Client: The target is a response regulatory domain-containing protein from Alphaproteobacteria: MNRRSPLADKRILVVEDEYFIARDLERMLRAADAIVVGPVATLEQGLTLAETQPIDAAVLDVNLAGERAFEIADRLSARDVPWTFLTGYDEWALPAAYRSASIVAKPFQADRIIRAIHALMPDKGRA

My starting antibody Fv, with heavy (HC) and light (LC) chains each numbered sequentially, is: VH: QVQLVQSGAEVKKPGASVKVSCKAFGYTFTSFLIHWVRQAPGQGLEWVGWINPNNGDTNYAQKFQGRVTMTRDTSISTAYMELSRLRSDDTAVYYCARSRYAPFFLTIWGQGTMVTVSS VL: DIQMTQSPSSVSASVGDRVTIACRASESVERYVNWYQQRPGKAPQLLIYAASNLHSGVPSRFSGSGSGTDFTLTINSLQPEDFATYYCQQINSSPLTFGGGTKLEIK

Co-folded model of the target and the binder:
């Protein structure tokens, strides 16, 4: 690993309604030199940021205060912004449209979430 | 600038194979699926399948299973679709298009490649 | 395979008209229907994703609605650039089937 973190200067949206998980995600991402967009706890706040902010990738809790994050995921995918779900659910519990989605199971370690996000965007848009 | 650039038109005889390429520019090739969609002259759109360039996984419409092979070369950011045992009703424009891994919103399309199958 | 039945197959309309295009799935696809516009000689372009969401840069005169099996695309106050062919596509299950298309023609 070189001196720069793999997420340096990347803008990462965090949508998570559990305070301590959101706080831990923010800490982990900042330690990887990412710019954190949010964290936000609700579907409405997440949709607003997903529509309006420059975002390189996102981490989405599937279940936000009794609502589902699928609409946020759709908005990000329509903007061609990569994202991963955070969930206690297996992939088979998701609607069929999300069967191929990236999933990180709770609980998770910092290196696992950072690698999952980096794998979504390994290069800075070079093709 | 994000774009998909496809290989040129092909004329083939029945029974032959064709391999169409789709080169990606301006984005991380392995972060998106590449779908293939065809359109016979004067007809509608027909989904052929997708490839995940990151791991090579594919999903084909059953109609094409056994005749289509999708591959990629990540070193040149290029996806390929090969269709074998061609017949005249395979005459179509073949498009590549990209989506996130889920849901399958086809946000960027290649320009299309005309494949003509005639004796 | 999920069949997507699109109607009408063609429609003639004038600039300024309102047009509604229907798409019916043979079984529920929840909200997972996209709409595409294809101008002659061009690749399709995404207009509407997940039944009702406008893709970035699509004018607000386009709208989509529906869930389950019945979906509509509405174009309010047609403009000259809207004369094209429109396709729905279900993305709920493989294969990702398209409707047969609706050709929107001037008068």
């Amino acid at each position: 690993m070189n001196r720069r973190s793999p997420l340096a200067d990347k803008r990462i949206l965090v949508v998570e309604d559990e305070y301590f998980i959101a706080r831990d995600l923010e800490r982990m991402l900042r330690a990887a030199d990412a710019i954190v967009v949010g964290p936000v706890a609700t579907l409405e706040q997440g949709l607003t940021l997903a529509e309006t902010q420059p975002i390189d990738a996102a981490v989405l809790d599937v279940n936000l205060a009794g609502e589902r994050a699928f609409e946020i995921a759709d908005r990000l995918s329509a903007r061609d912004v990569p994202w991963t779900f955070l969930t206690g659910y297996d992939e088979w519990a998701l609607p069929a449209a999300y069967r191929s989605a990236s999933i990180v199971a709770k609980p998770f370690q910092a290196d696992r979430i950072i690698r999952a996000i980096h794998a979504l965007m390994p290069d800075k848009g070079r093709a | 600038q994000v774009q998909l650039v496809q290989s040129g038109a092909e004329v083939k005889k029945p029974g032959a194979s064709v391999k169409v390429s789709c080169k990606a520019f301006g984005y991380t090739f392995t972060s998106f699926l590449i779908h293939w969609v065809r359109q016979a002259p004067g007809q509608g759109l027909e989904w052929v399948g997708w490839i995940n360039p990151n791991n090579g996984d594919t999903n084909y419409a059953q109609k094409f299973q056994g005749r289509v092979t999708m591959t990629r070369d990540t070193s040149i950011s290029t996806a390929y679709m090969e269709l074998s045992r061609l017949r005249s009703d395979d005459t179509a424009v073949y498009y590549c298009a990209r989506s996130r891994y889920a849901p399958f919103f086809l946000t960027i399309w290649g320009q299309g490649t005309m494949v003509t199958v005639s004796s | 395979d999920i069949q997507m039945t699109q109607s009408p197959s063609s429609v003639s309309a004038s600039v300024g008209d309102r047009v509604t295009i229907a798409c019916r799935a043979s079984e529920s696809v929840e909200r997972y229907v996209n709409w595409y516009q294809q101008r002659p000689g061009k690749a399709p372009q995404l207009l509407i994703y997940a039944a009702s969401n406008l893709h970035s840069g699509v004018p607000s005169r386009f709208s989509g609605s529906g869930s389950g099996t019945d979906f509509t695309l509405t174009i309010n106050s047609l403009q000259p650039e809207d004369f094209a062919t429109y396709y729905c596509q279900q993305i709920n299950s493989s294969p990702l089937t398209f409707g047969g298309g609706t050709k929107l023609e001037i008068k």

Consultant: The structures and outcomes I describe are computed predictions, not measurements, and real binding may differ.

Client: Before I put HC Tyr27His + Phe32Arg + Phe105Val on the order sheet, does it hurt binding?

Consultant: Yes, predicted binding suffers badly. In the starting design, HC Phe32 rests against target Asp80, HC Phe105 covers the target's helical Asp74, Ser77 and Ala78, and HC Tyr27 grazes its tail. The variant cannot be placed reliably, so its contacts are unknown. Losing aromatic packing is a plausible cause. The start remains our working design.

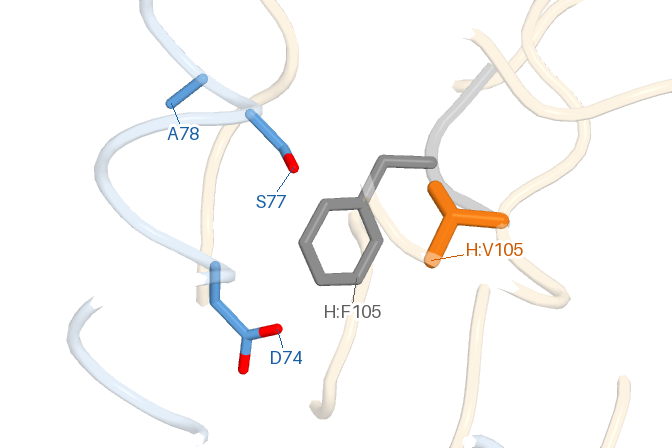
HC Phe105Val beside target Asp74, Ser77 and Ala78, with the old side chain gray, the new one orange and target residues blue. Dashes in these pictures mark polar contacts in a single prediction; the description keeps to bonds found in a majority of the models.

Client: Does LC Glu30Gly + His55Tyr represent an improvement?

Consultant: Yes, a predicted improvement, and both mutations enter the working design. LC Gly30 gives up glutamate's faint contact with target Pro95, while LC Tyr55 skims target Ala78 just as histidine does. LC Arg31 also loses its hydrogen bond to target Tyr98. These contacts don't explain the gain.

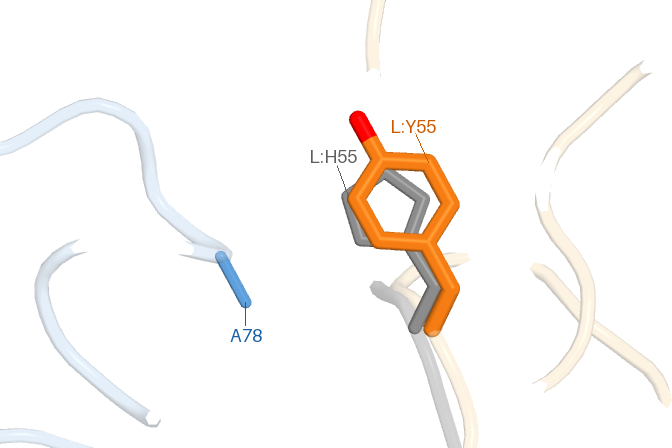
LC His55Tyr beside target Ala78.

Client: Does HC Tyr27Leu + Phe104Lys + LC Asn53Asp hold on more tightly?

Consultant: Seemingly not; its modelled grip stays similar. LC Asp53 turns a hydrogen bond with target Arg75 into a salt bridge, and both HC positions remain marginal to the interface. LC Tyr32 gains a hydrogen bond to target Asp74, while HC Thr107 loses one to target Asp80. Gains and losses may cancel. The working design stays.

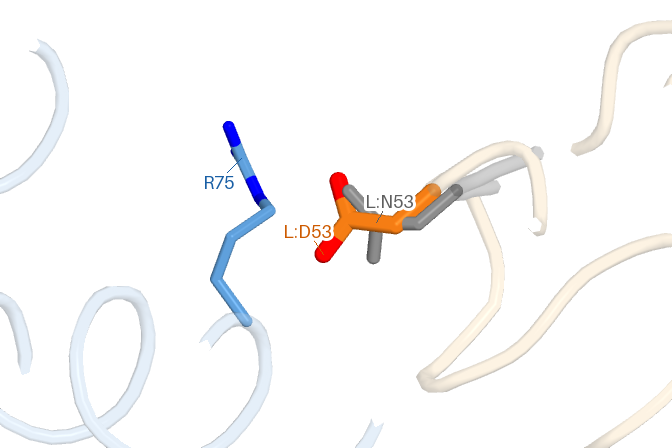
LC Asn53Asp beside target Arg75.

Client: Does HC Phe32Val + Ala102Gln weaken binding?

Consultant: Yes, sharply in the prediction, so neither is kept. HC Val32 hardly reaches target Asp80, where the ring packs, and HC Thr107 loses its bond there. HC Ala102 nestles against target Tyr98 and Ala101, its backbone hydrogen-bonded to Ser77. Glutamine keeps the Tyr98 contact but bonds instead to the backbone of target Arg99 and Ser100. Valine may be too small for its site, glutamine too large, or both.

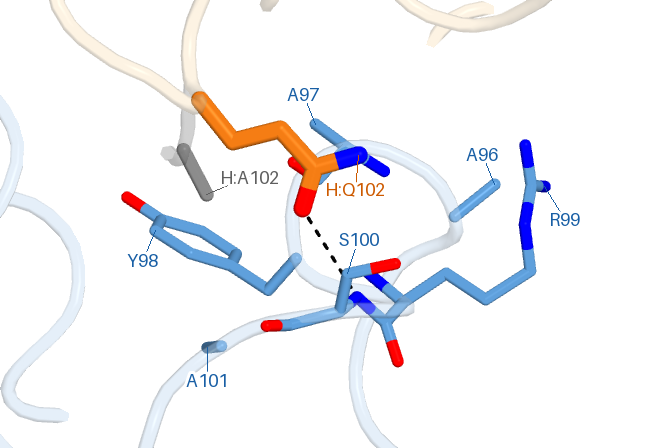
HC Ala102Gln beside target Ala96 through Ala101.

Client: Before I order HC Phe105Tyr + Thr107Ala, does it hurt binding?

Consultant: Yes, computed binding suffers greatly, and we leave both out. HC Tyr105 keeps phenylalanine's helix packing and adds a hydrogen bond to target Asp74. HC Ala107 lacks the hydroxyl that threonine offers target Asp80. One bond traded for another doesn't explain so large a drop, and this round cannot separate the mutations.

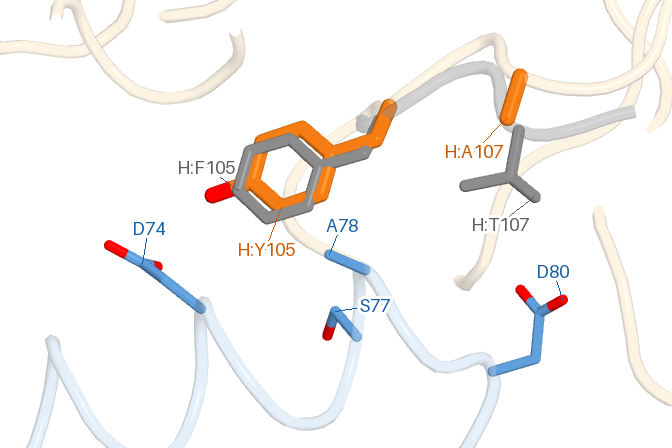
HC Phe105Tyr + Thr107Ala beside target Asp74, Ser77, Ala78 and Asp80.

Client: Is HC Phe32Tyr + Tyr101Pro + LC Ser94Ala an improvement?

Consultant: Yes, predicted binding improves, and all three carry forward. HC Tyr32 still lies against target Asp80 and now hydrogen-bonds to it, although HC Arg100 and Thr107 lose their contacts there. HC Pro101 only brushes target Ser100, where tyrosine packs, and LC Ala94 loses a faint touch on target Arg99. The new hydroxyl suits a carboxylate, and proline may stiffen the loop, but neither effect is isolated.

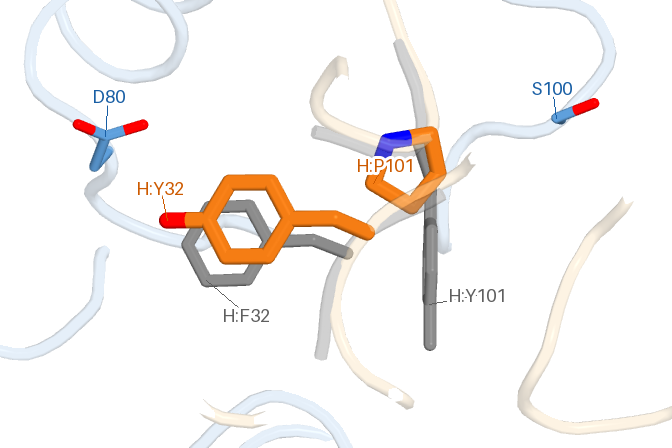
HC Phe32Tyr + Tyr101Pro beside target Asp80 and Ser100.

Client: Does HC Leu33Phe + LC Pro95Ser grip the target more tightly?

Consultant: Seemingly yes, by the prediction, so both join the working design. HC Phe33 settles against target Ser100, whereas leucine makes no lasting contact. LC position 95 has no stable contact either way, but nearby LC Asn92 gains hydrogen bonds to the backbone of target Ala96 and Ala97. Perhaps the larger ring fills a gap while removing proline lets the LC loop adjust.

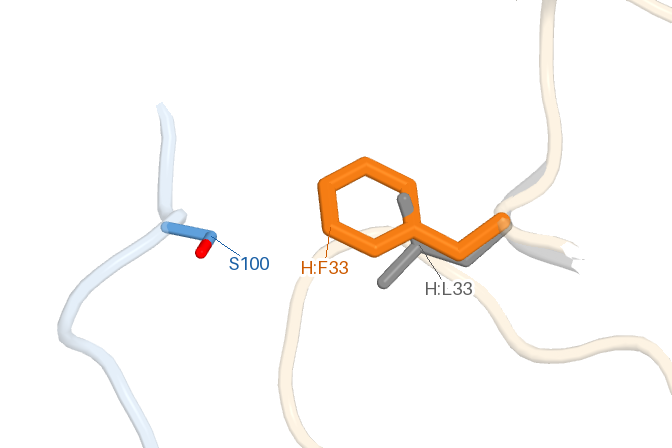
HC Leu33Phe beside target Ser100.

Client: Does HC Pro101Gln + LC Asn92Val weaken binding?

Consultant: Yes, a large loss is expected, so the working design stands. HC Gln101 reaches target Trp83, packing there and bonding to its backbone. LC Val92 cannot make asparagine's side-chain bonds, and its backbone bonds to target Arg99 instead. HC Ala102 loses its hold on target Ser77 and Ala101, and HC Tyr32 switches to the backbone of target Asp80. The new contacts seem to displace more useful ones.

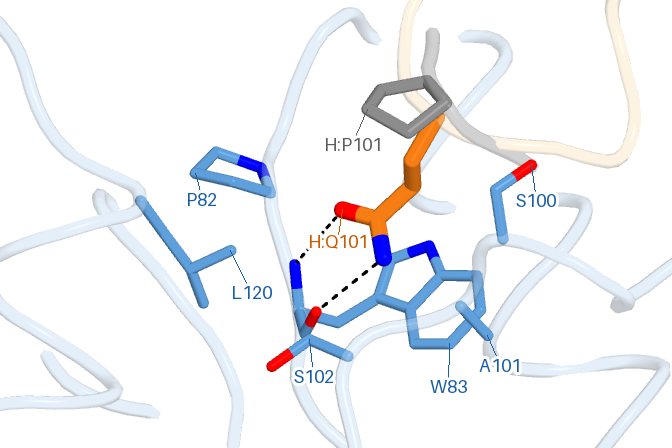
HC Pro101Gln beside target Pro82, Trp83 and Ser100.

Client: Before HC Arg98His + Pro103Glu + LC Tyr49Met goes on the order sheet, does it hurt binding?

Consultant: Yes, predicted binding suffers severely, and none is kept. No dependable pose emerges, so I can only describe what is replaced. HC Arg98 forms a salt bridge with target Asp80, HC Pro103 sits against target Asp74 and Tyr98, and LC Tyr49 lies across target Asp74, Arg75 and Ala78. Removing a positive charge and adding a negative one probably suits this acidic patch poorly.

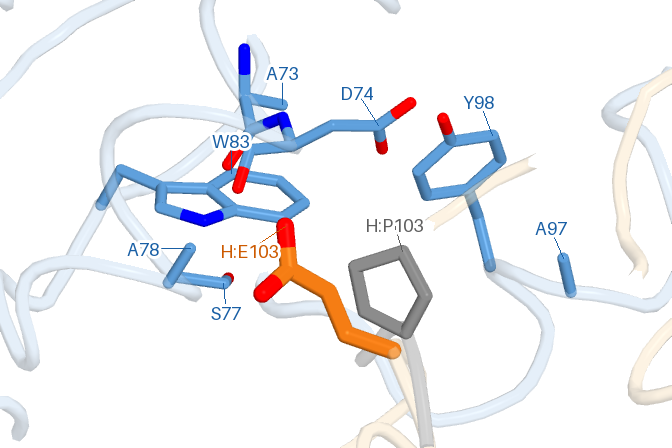
HC Pro103Glu, laid onto the working design's pose, beside target Asp74, Ser77 and Tyr98.

Client: Does HC Thr28Val + Pro103Asn + LC Ala94Val represent an improvement?

Consultant: No, a large predicted regression, so we pass. HC Val28 still meets target Pro122, LC Val94 gains a backbone bond to target Arg99, and HC Arg100 gains a salt bridge to target Asp80. HC Asn103 trades proline's packing on target Asp74 and Tyr98 for hydrogen bonds to Asp74 and Ser77. Meanwhile HC Ala102 loses its bond to target Ser77, and HC Phe105 leaves target Ala78. Proline may be holding its neighbors in position.

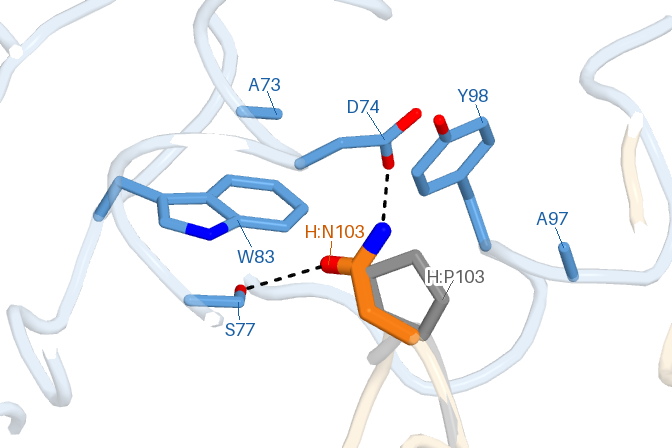
HC Pro103Asn beside target Asp74, Ser77 and Tyr98.

Client: Does HC Pro101His + Ala102Gly hold on more tightly?

Consultant: Seemingly not; its modelled grip loosens greatly, and both are dropped. HC His101, like proline, makes only glancing contacts. HC Gly102 loses alanine's bond to target Ser77 and its snug fit against Trp83, Tyr98 and Ala101, while HC Pro103 slips off target Asp74. Glycine probably leaves a gap and makes the loop floppier.

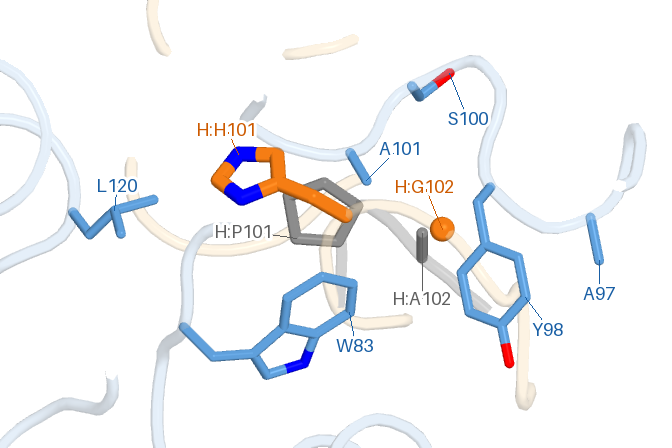
HC Pro101His + Ala102Gly beside target Trp83, Tyr98, Ser100 and Ala101.

Client: Does HC Pro103Leu + LC Asn92Pro weaken binding?

Consultant: Yes, predicted binding falls steeply, leaving the working design unchanged. The variant's placement is too uncertain to assign contacts. Leucine lacks the constraining ring that HC Pro103 sets against target Asp74 and Tyr98, and LC Pro92 cannot donate hydrogen bonds to target Ala96 and Ala97. Either could be responsible.

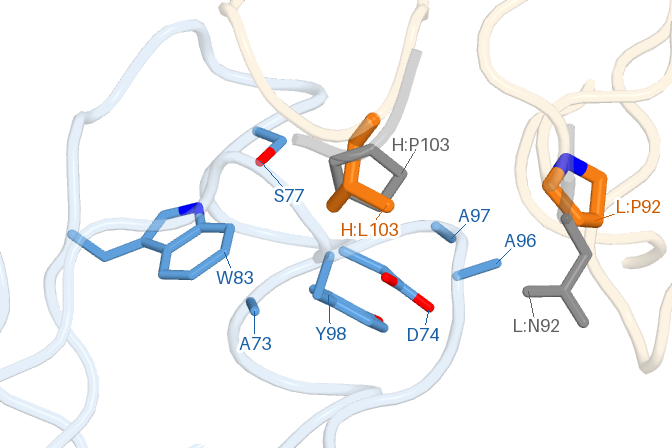
HC Pro103Leu + LC Asn92Pro beside target Asp74, Ala96, Ala97 and Tyr98.

Client: Before I order HC Tyr32Phe + Pro101Arg + LC Asn92Phe, does it hurt binding?

Consultant: Yes, computed binding suffers, so none carries forward. HC Phe32 keeps the packing on target Asp80 without the hydrogen bond, and LC Phe92 merely grazes target Ala96 and Ala97. HC Arg101 and Arg100 gain bonds to the backbone of target Ser100 and Asp80 respectively. Those apparently don't make up for the lost hydroxyl and amide.

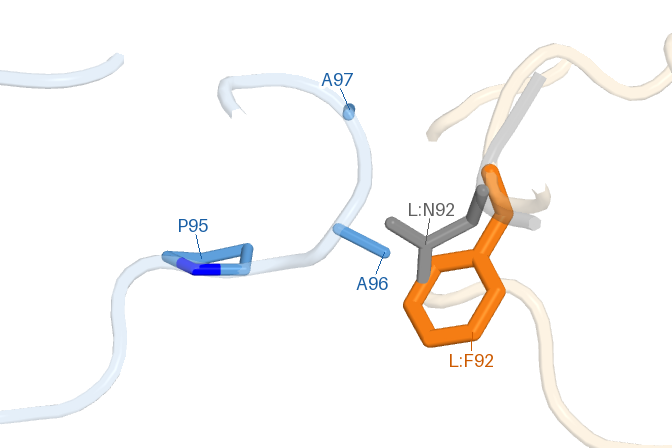
LC Asn92Phe beside target Pro95, Ala96 and Ala97.

Client: Is HC Phe105Tyr + LC Asn53Tyr an improvement?

Consultant: No; predicted binding is neither better nor worse, and the working design stays. HC Tyr105 covers the same helix residues as phenylalanine. LC Tyr53 swaps a hydrogen bond with target Arg75 for one with Glu71 and leans on both, while LC Tyr49 leaves target Asp74. This hints that HC Thr107Ala drives the earlier loss alongside HC Phe105Tyr, though the surrounding sequence differs.

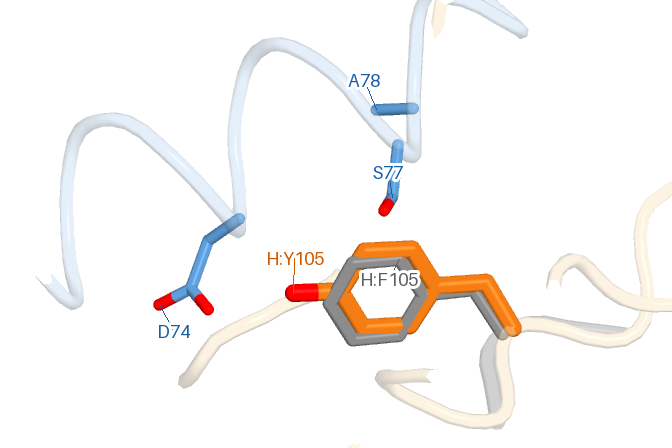
HC Phe105Tyr beside target Asp74, Ser77 and Ala78.

Client: Which design comes out best overall?

Consultant: The one carrying HC Phe32Tyr + Leu33Phe + Tyr101Pro and LC Glu30Gly + His55Tyr + Ser94Ala + Pro95Ser. It is predicted to bind far better than the start, with a confidently modelled interface: VH: QVQLVQSGAEVKKPGASVKVSCKAFGYTFTSYFIHWVRQAPGQGLEWVGWINPNNGDTNYAQKFQGRVTMTRDTSISTAYMELSRLRSDDTAVYYCARSRPAPFFLTIWGQGTMVTVSS VL: DIQMTQSPSSVSASVGDRVTIACRASESVGRYVNWYQQRPGKAPQLLIYAASNLYSGVPSRFSGSGSGTDFTLTINSLQPEDFATYYCQQINSASLTFGGGTKLEIK

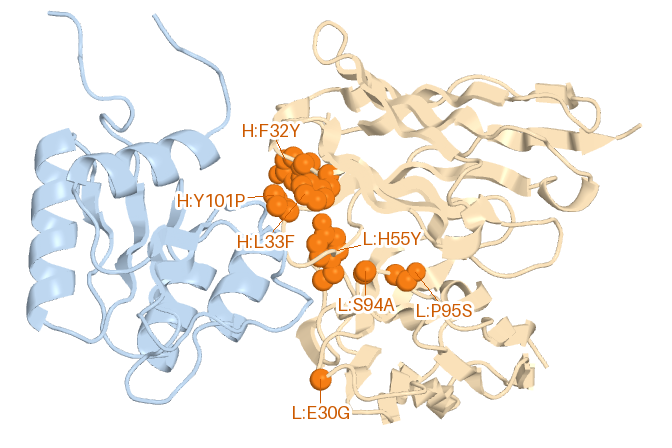
The final complex, with the target pale blue, the binder pale orange and side chains that differ from the start as orange spheres.

Client: What does this target want from a binder?

Consultant: The predictions favor a compact HC loop against the target's helix and Tyr98: small Ala102 with its backbone bond to target Ser77, rigid Pro103, and an aromatic ring at 105. They pair the target's acids with positive charges and hydrogen-bond donors, namely HC Arg98 and Tyr32 at Asp80, and LC Arg31 at Asp74. LC Tyr49 covers the helix, while LC position 53 seems tolerant.

Along the target loop from Pro95 to Ser100, they favor rings at HC 33 and LC 32, plus the amide of LC Asn92. They disfavor resizing HC Ala102, replacing HC Pro103, removing the rings at HC 32 and 105, or making LC 92 nonpolar. Because the mutations come in groups, these assignments are inferences, but extra hydrogen bonds repeatedly fail to compensate when the central packing is disturbed.